Nanobody variants against corrinoid adenosyltransferase MMAB

This site on corrinoid adenosyltransferase MMAB posed a problem of mixed chemistry. Its helices and neighbouring loops set acidic and basic side chains close together, with aliphatic and aromatic groups among them. Any binder covering such a surface has to pay for the water it strips from the charged groups.

Target sequence: MFHVTNLFKLMESTSLRKLSSKSFPKIYTKTGDKGTSATYTGERRSKDDVIFEALGSTDELSSAIGLAAEYCKDQDLISRLQQVQCVLQDIGSCVATPHSSAREAHLKNTQFTPIYTEDLENWIDRYTEELPPLKNFILPSGGLCSAHLHVARSICRRAERRVVPLVKANEISQEPLKYLNRLSDFLFTAARFAAMKDGREEKNYQRPKHLDKSDSVK

Starting nanobody (VHH): QVQLVESGGGVVQPGRSLRLSCAASGSEFKIYKMGWYRQAPGKQRELVASIFSLNGKTNYADSVKGRFTISRDNSKNTMYLQMNSLKPEDTAVYYCYARASVYGGGYLYMTAGYWGQGTQVTVSS

All structures and binding outcomes described here were predicted by a model, not measured. Numbering runs sequentially along each chain and follows no antibody scheme. Every edit was to the binder, and each design was built on the running best and compared with it.

1. Under L54→D, G104→V and L108→F, predicted binding to the target was severely impaired. Binder L54 in CDR2 had rested against target K178 and R182. In CDR3, G104 had grazed target F137, and L108 had lain against F137 and Y205. The variant could not be placed reliably, so its contacts were unknown. Lost nonpolar contact or crowding near F137 may have contributed, but no single edit could be blamed.

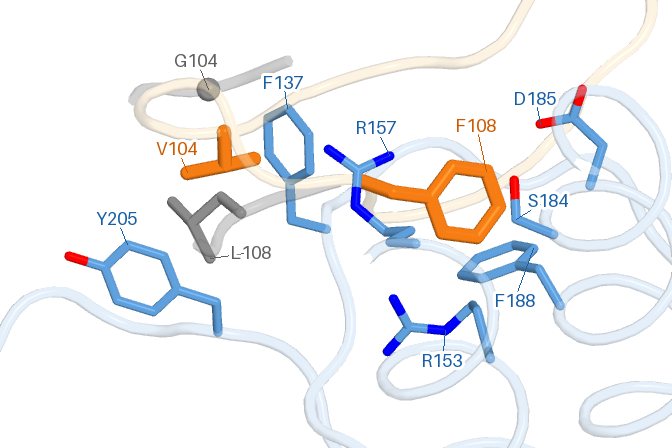
L108→F and G104→V overlaid on the earlier pose near target F137 and Y205, with old side chains gray, new ones orange and target residues blue. Dashes in these pictures mark polar contacts in a single prediction; the text goes by what most predictions agree on, which may be fewer bonds.

2. The variant with K30→R, Y32→F and Y109→E was expected to bind far more weakly than the running best. Binder K30 had no consistent partner, Y32 had leaned on target R182 and D185, and Y109 had packed against R153 and F188 while hydrogen bonding to D185. No dependable complex emerged. Replacing a ring with a carboxylate beside D185 looked costly, although the accompanying edits left that unproven.

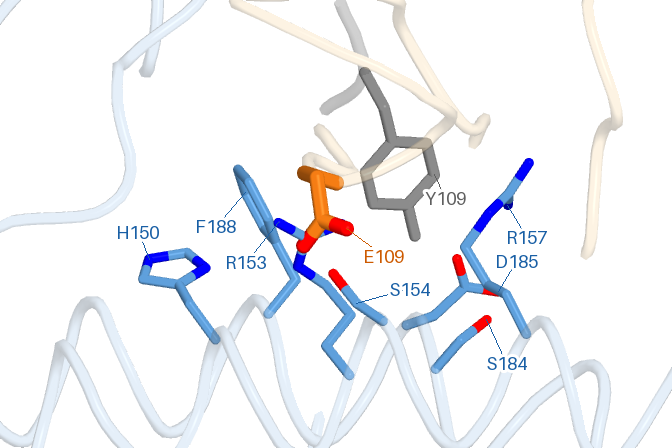
Y109→E overlaid on the earlier pose, with target R153, R157, D185 and F188.

3. In terms of predicted binding, Y32→G was a large step backward from the running best. Glycine removed the CDR1 ring that had covered target R182 and D185, and the nanobody no longer had a well-defined position. This single edit suggested that the interface depended on that packing, though glycine may also have loosened the loop.

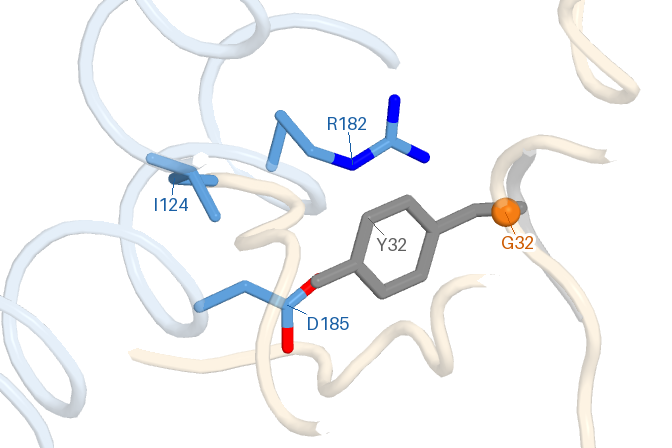
Y32→G overlaid on the earlier pose, with target I124, R182 and D185.

4. Modelled binding under A112→L was greatly impaired. This CDR3 alanine had only brushed target L134, and the leucine variant gave no trustworthy arrangement to inspect. The larger side chain perhaps crowded the target or disturbed its own loop. A light contact evidently did not guarantee room to grow.

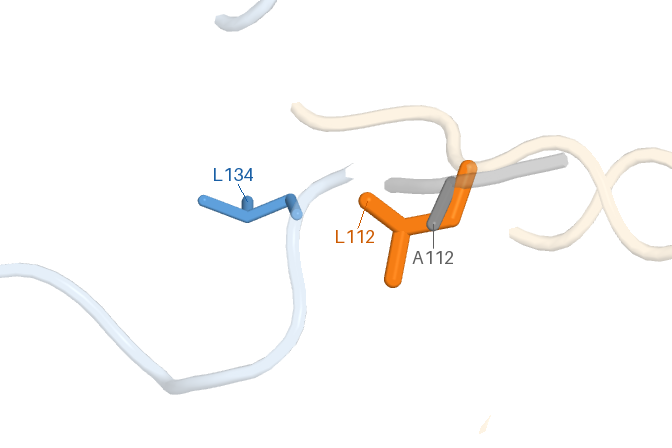
A112→L overlaid on the earlier pose, beside target L134.

5. The variant with F52→I, L54→E and R99→T was predicted to bind on par with the running best. Binder F52 had packed against target E121, whereas I52 only skimmed E118 and E121. T99 gave up the arginine's contact with target I124 and its salt bridge to D125. E54 formed a salt bridge with target K178 but sat near the like charge of E121. Elsewhere, binder Y32 reached target E121 and I124, and T111 gained a hydrogen bond to D185. Gains and losses may have cancelled, and the starting design remained the running best.

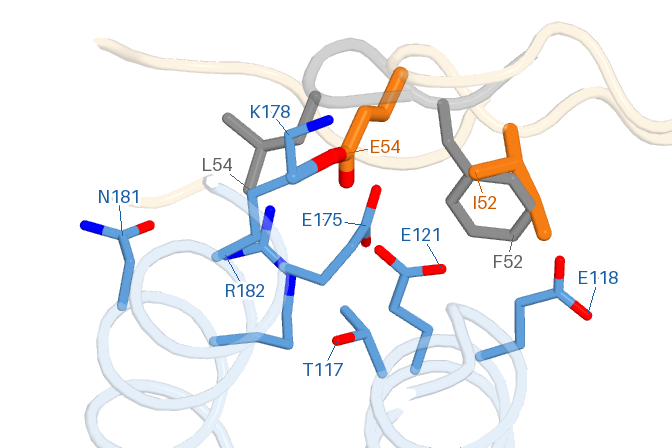
L54→E and F52→I, with target E118, E121, K178 and R182.

6. For computed binding, T111→L was a large improvement over the running best. The CDR3 threonine had touched target D185 and F188, while the leucine settled against F188. A larger nonpolar side chain probably suited that aromatic ring better than a small polar one. The change also reached CDR1, where Y32 left target D185, packed against E121 and I124, and hydrogen bonded to the E121 backbone, so some of the benefit may have been indirect. The edit was carried forward.

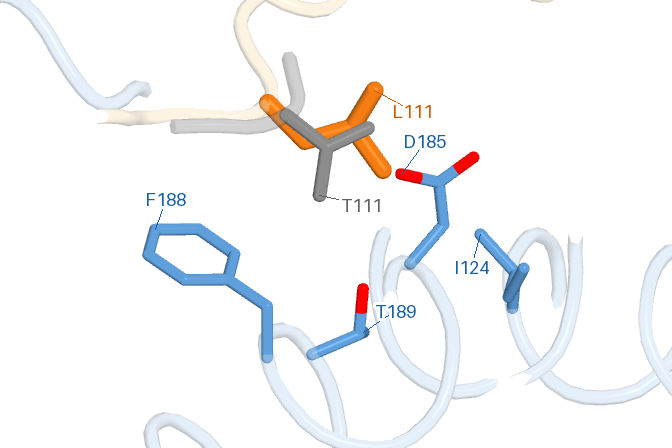
T111→L, with target I124, D185, F188 and T189.

7. Predicted binding to the target under F52→Y was improved. The CDR2 ring kept its place against target E121 and now also touched D125 and hydrogen bonded to it. Tyrosine differs from phenylalanine only by a hydroxyl, a good donor to a carboxylate, so this bond was the likely source of the gain. The running best now carried Y52 and L111.

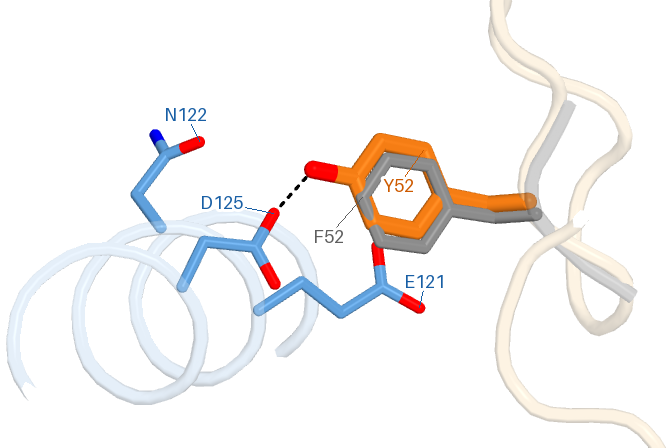
F52→Y, with target E121, N122 and D125.

8. The variant with K57→R, Y109→E and M110→E was expected to show much weaker binding than the running best. Binder K57 had formed a salt bridge with target E118, Y109 had engaged R153, D185 and F188, and M110 had lain along L134, N136 and F137. The new complex was too uncertain to interpret. Arginine conserved the charge at 57, so the glutamates, which put charges where uncharged side chains had packed, were the likelier culprits. Neither was tested alone.

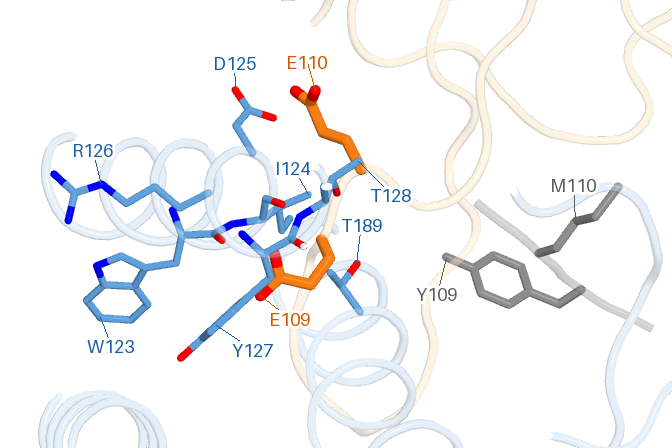
Y109→E and M110→E overlaid on the earlier pose, with target I124, D125, T128 and T189.

9. In terms of modelled binding, N55→D was a step backward. The CDR2 asparagine had hydrogen bonded to target K178. Aspartate formed no salt bridge with that lysine and instead lay close to E118 and E121, while binder S53 lost its hydrogen bond to target R182. Repulsion from the glutamates plausibly made the neutral amide the better fit.

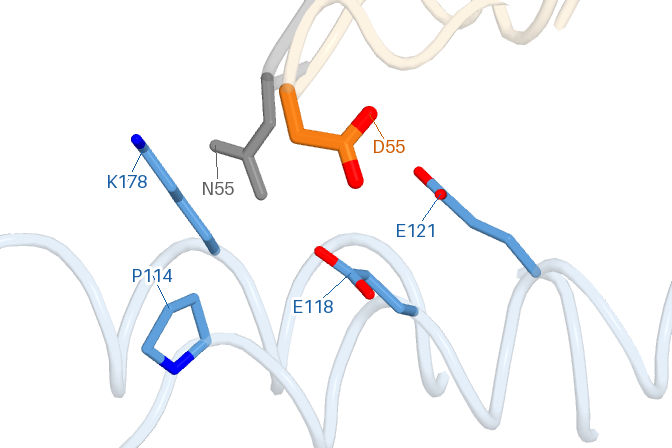
N55→D, with target P114, E118, E121 and K178.

10. Predicted binding under S101→T was preserved. Both side chains carry a hydroxyl, and both hydrogen bonded to target D185, so the extra methyl appeared to be tolerated. Binder Y109 added packing against target R157 and S184 and a hydrogen bond to the S184 backbone, without evident benefit. The running best stayed as it was.

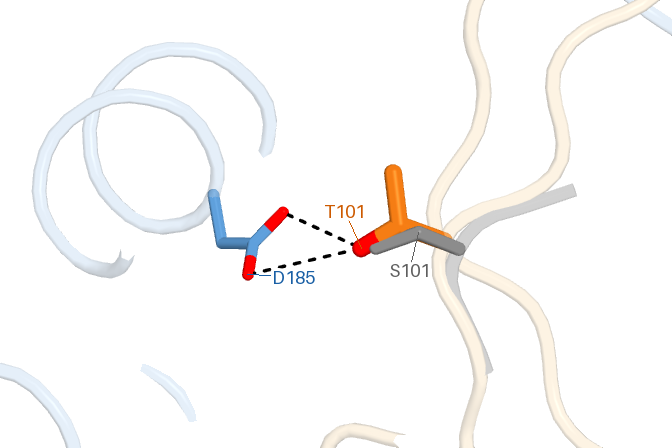
S101→T, beside target D185.

11. The Y107→G variant was computed to bind about as well as the running best. Neither residue made lasting contact with the target, which probably explained why this CDR3 position could lose a whole aromatic ring so cheaply. The design did not displace the running best.

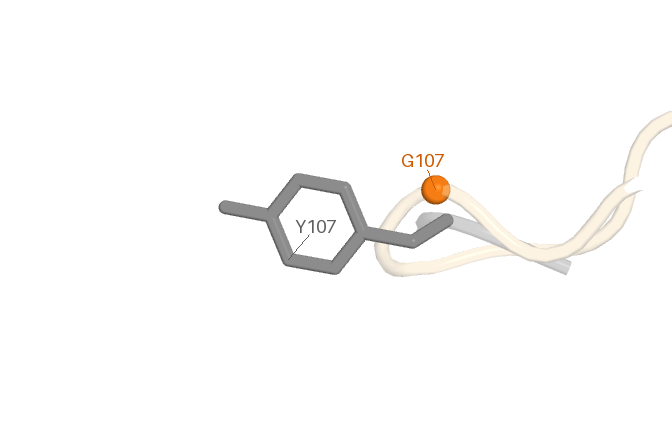
Y107→G, with no target residue near enough to be drawn.

12. For predicted binding, R99→S was neither a gain nor a loss. In the running best, binder R99 lay against target T128, without the salt bridge to D125 seen at the start. Serine had no persistent contact at all, suggesting that the T128 contact contributed little. Arginine was retained.

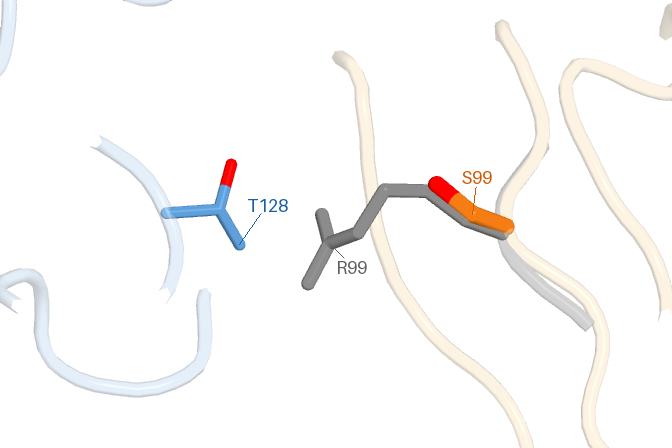
R99→S, beside target T128.

13. Under Y52→F, S53→D and N55→P, modelled binding was badly impaired. Binder F52 kept target E121 but lost the packing and hydrogen bond with D125. D53 replaced a hydrogen bond to target R182 with a salt bridge, and P55 merely grazed K178, to which the asparagine had bonded. Binder Y32 also lost its hydrogen bonds to target D125 and the E121 backbone, and L54 came away from K178. The new salt bridge apparently could not offset these losses. Reversing design 7 probably accounted for some of the harm, and proline may have distorted CDR2.

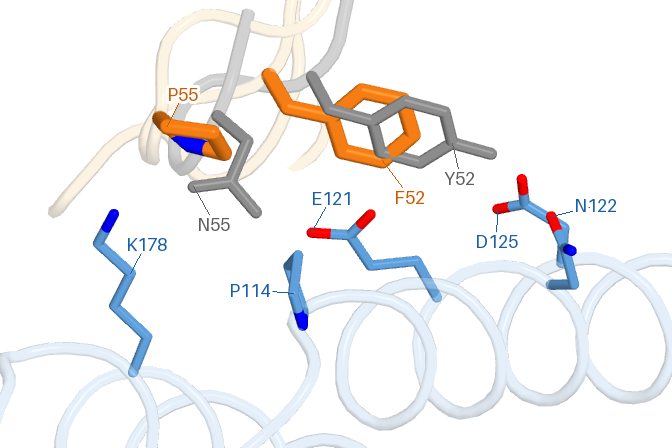
Y52→F and N55→P, with target E121, D125 and K178.

14. The variant with S101→T, Y107→G and G113→D was predicted to bind more strongly than the running best. Binder T101 kept the hydrogen bond to target D185, while positions 107 and 113 had no regular target partner before or after. Binder K30 gained hydrogen bonds to the side chain and backbone of target N181, though it approached the like charge of R182. Binder Y52 lost its packing against target D125, and K57 its salt bridge to E118. Since the first two edits had each been neutral alone, either D113 or the combination presumably helped, but the local contacts did not show how. All three edits were carried forward.

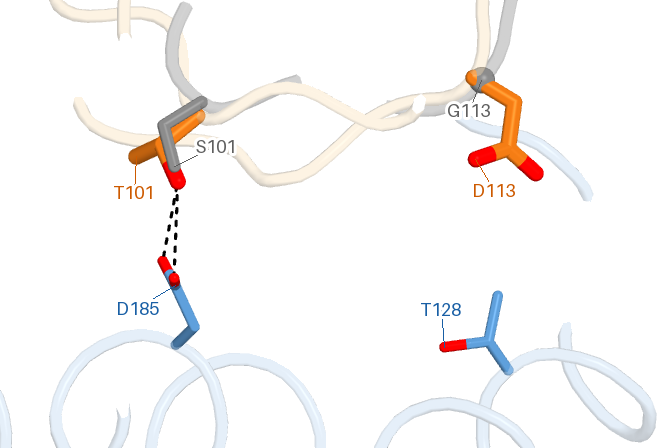
S101→T and G113→D, with target T128 and D185.

15. In computed binding, Y32→R was a step backward from the running best. By now the binder's tyrosine was nestled among target E121, I124, D125 and R182, with hydrogen bonds to D125 and the E121 backbone, and from its own backbone to R182. Arginine instead bonded to N181 and formed a salt bridge with D185, while lying against the positively charged R182. Binder K30 lost its bonds to N181. As with glycine in design 3, the loss of the ring's packing seemed a likely cause.

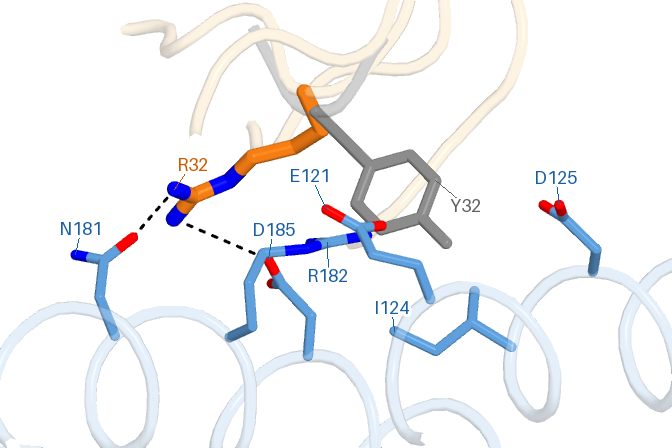
Y32→R, with target E121, I124, D125, N181, R182 and D185.

16. Binding under L54→E was predicted to be preserved. Like leucine, the glutamate lay along target K178 and R182, and it added a hydrogen bond to N181. Binder K30 lost its bond to the N181 backbone and its salt bridge with target D185, but also escaped the like charge of R182. Glutamate's methylene groups may have stood in for leucine while the polar changes balanced out. Leucine was kept.

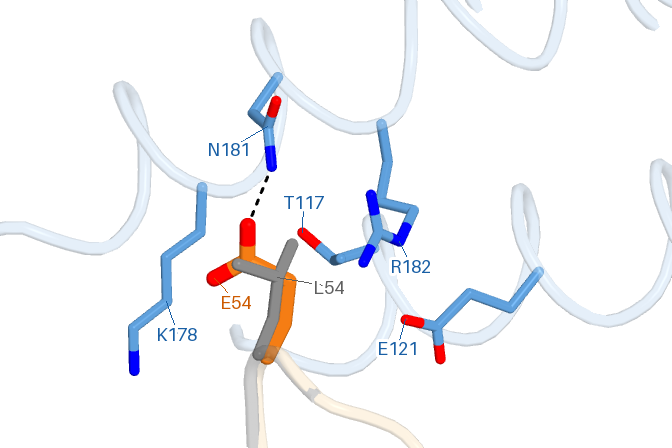
L54→E, with target E121, K178, N181 and R182.

17. The variant with R99→L, L108→M and Y109→R was expected to bind far more weakly than the running best. Binder L99 lost the salt bridge to target D125 and scarcely reached D125 or T128, whereas M108 maintained the packing against F137 and Y205. Binder Y109 had fitted among target R153, R157, S184 and F188, hydrogen bonding to S184 and D185. Arginine traded that network for a salt bridge to D185 and a like charge near R157, and binder K30 lost its bonds to target N181. Position 109 seemed the likeliest cause, although the design did not isolate it.

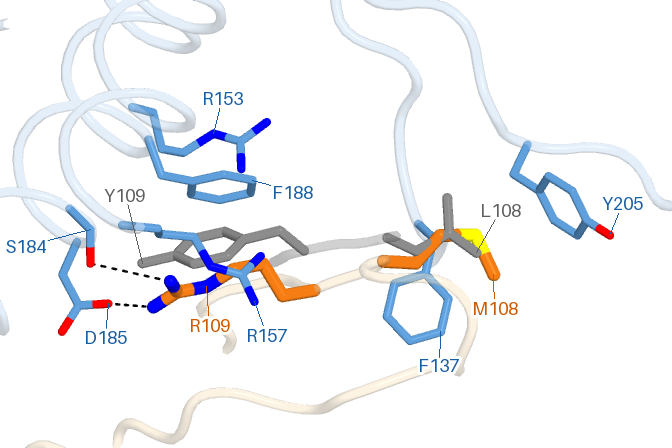
Y109→R and L108→M, with target F137, R153, R157, D185, F188 and Y205.

Design 14 was the best overall, with far better predicted binding than the start and a confidently modelled interface. It carried F52→Y, S101→T, Y107→G, T111→L and G113→D.

Final sequence: QVQLVESGGGVVQPGRSLRLSCAASGSEFKIYKMGWYRQAPGKQRELVASIYSLNGKTNYADSVKGRFTISRDNSKNTMYLQMNSLKPEDTAVYYCYARATVYGGGGLYMLADYWGQGTQVTVSS

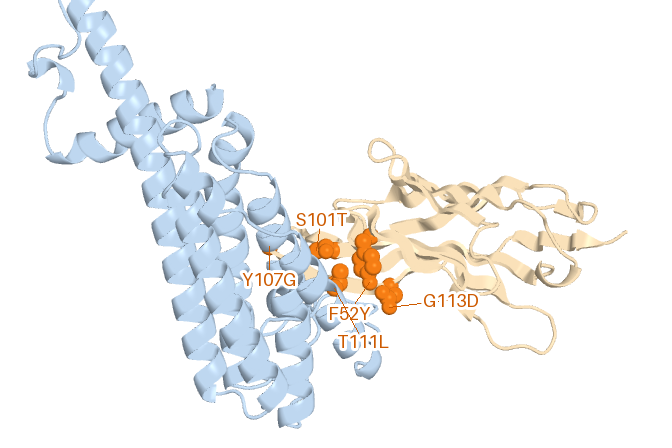
The whole final complex, with the target pale blue, the binder pale orange and the side chains that differ from the start as orange spheres.

The predictions favored a binder that met the target's nonpolar patch with nonpolar CDR3 side chains. Leucine at 111 against target F188 was the clearest case, and binder V102, L108 and M110 covered the loop residues around F137. Beside them, binder Y109 combined packing with hydrogen bonds to target S184 and D185. Every design that put a charge at 109 fared far worse, though always alongside other edits. At binder position 101, either serine or threonine supplied a hydroxyl for D185.

On the charged helices, the predictions favored tyrosine at binder positions 32 and 52, each laying its ring against target E121 and hydrogen bonding to D125, which also paired with binder K33. They preferred neutral asparagine to aspartate at binder position 55. Position 54 accepted leucine or glutamate, and 99 and 107 tolerated smaller residues.

The changes to avoid, on this computed evidence, were removing the ring at binder position 32, enlarging A112 to leucine, placing an acid at 55 near target E118 and E121, and probably putting charges at 109 or 110. Designs that gained a salt bridge while giving up a tyrosine's packing and hydrogen bonds were consistently predicted to bind less well.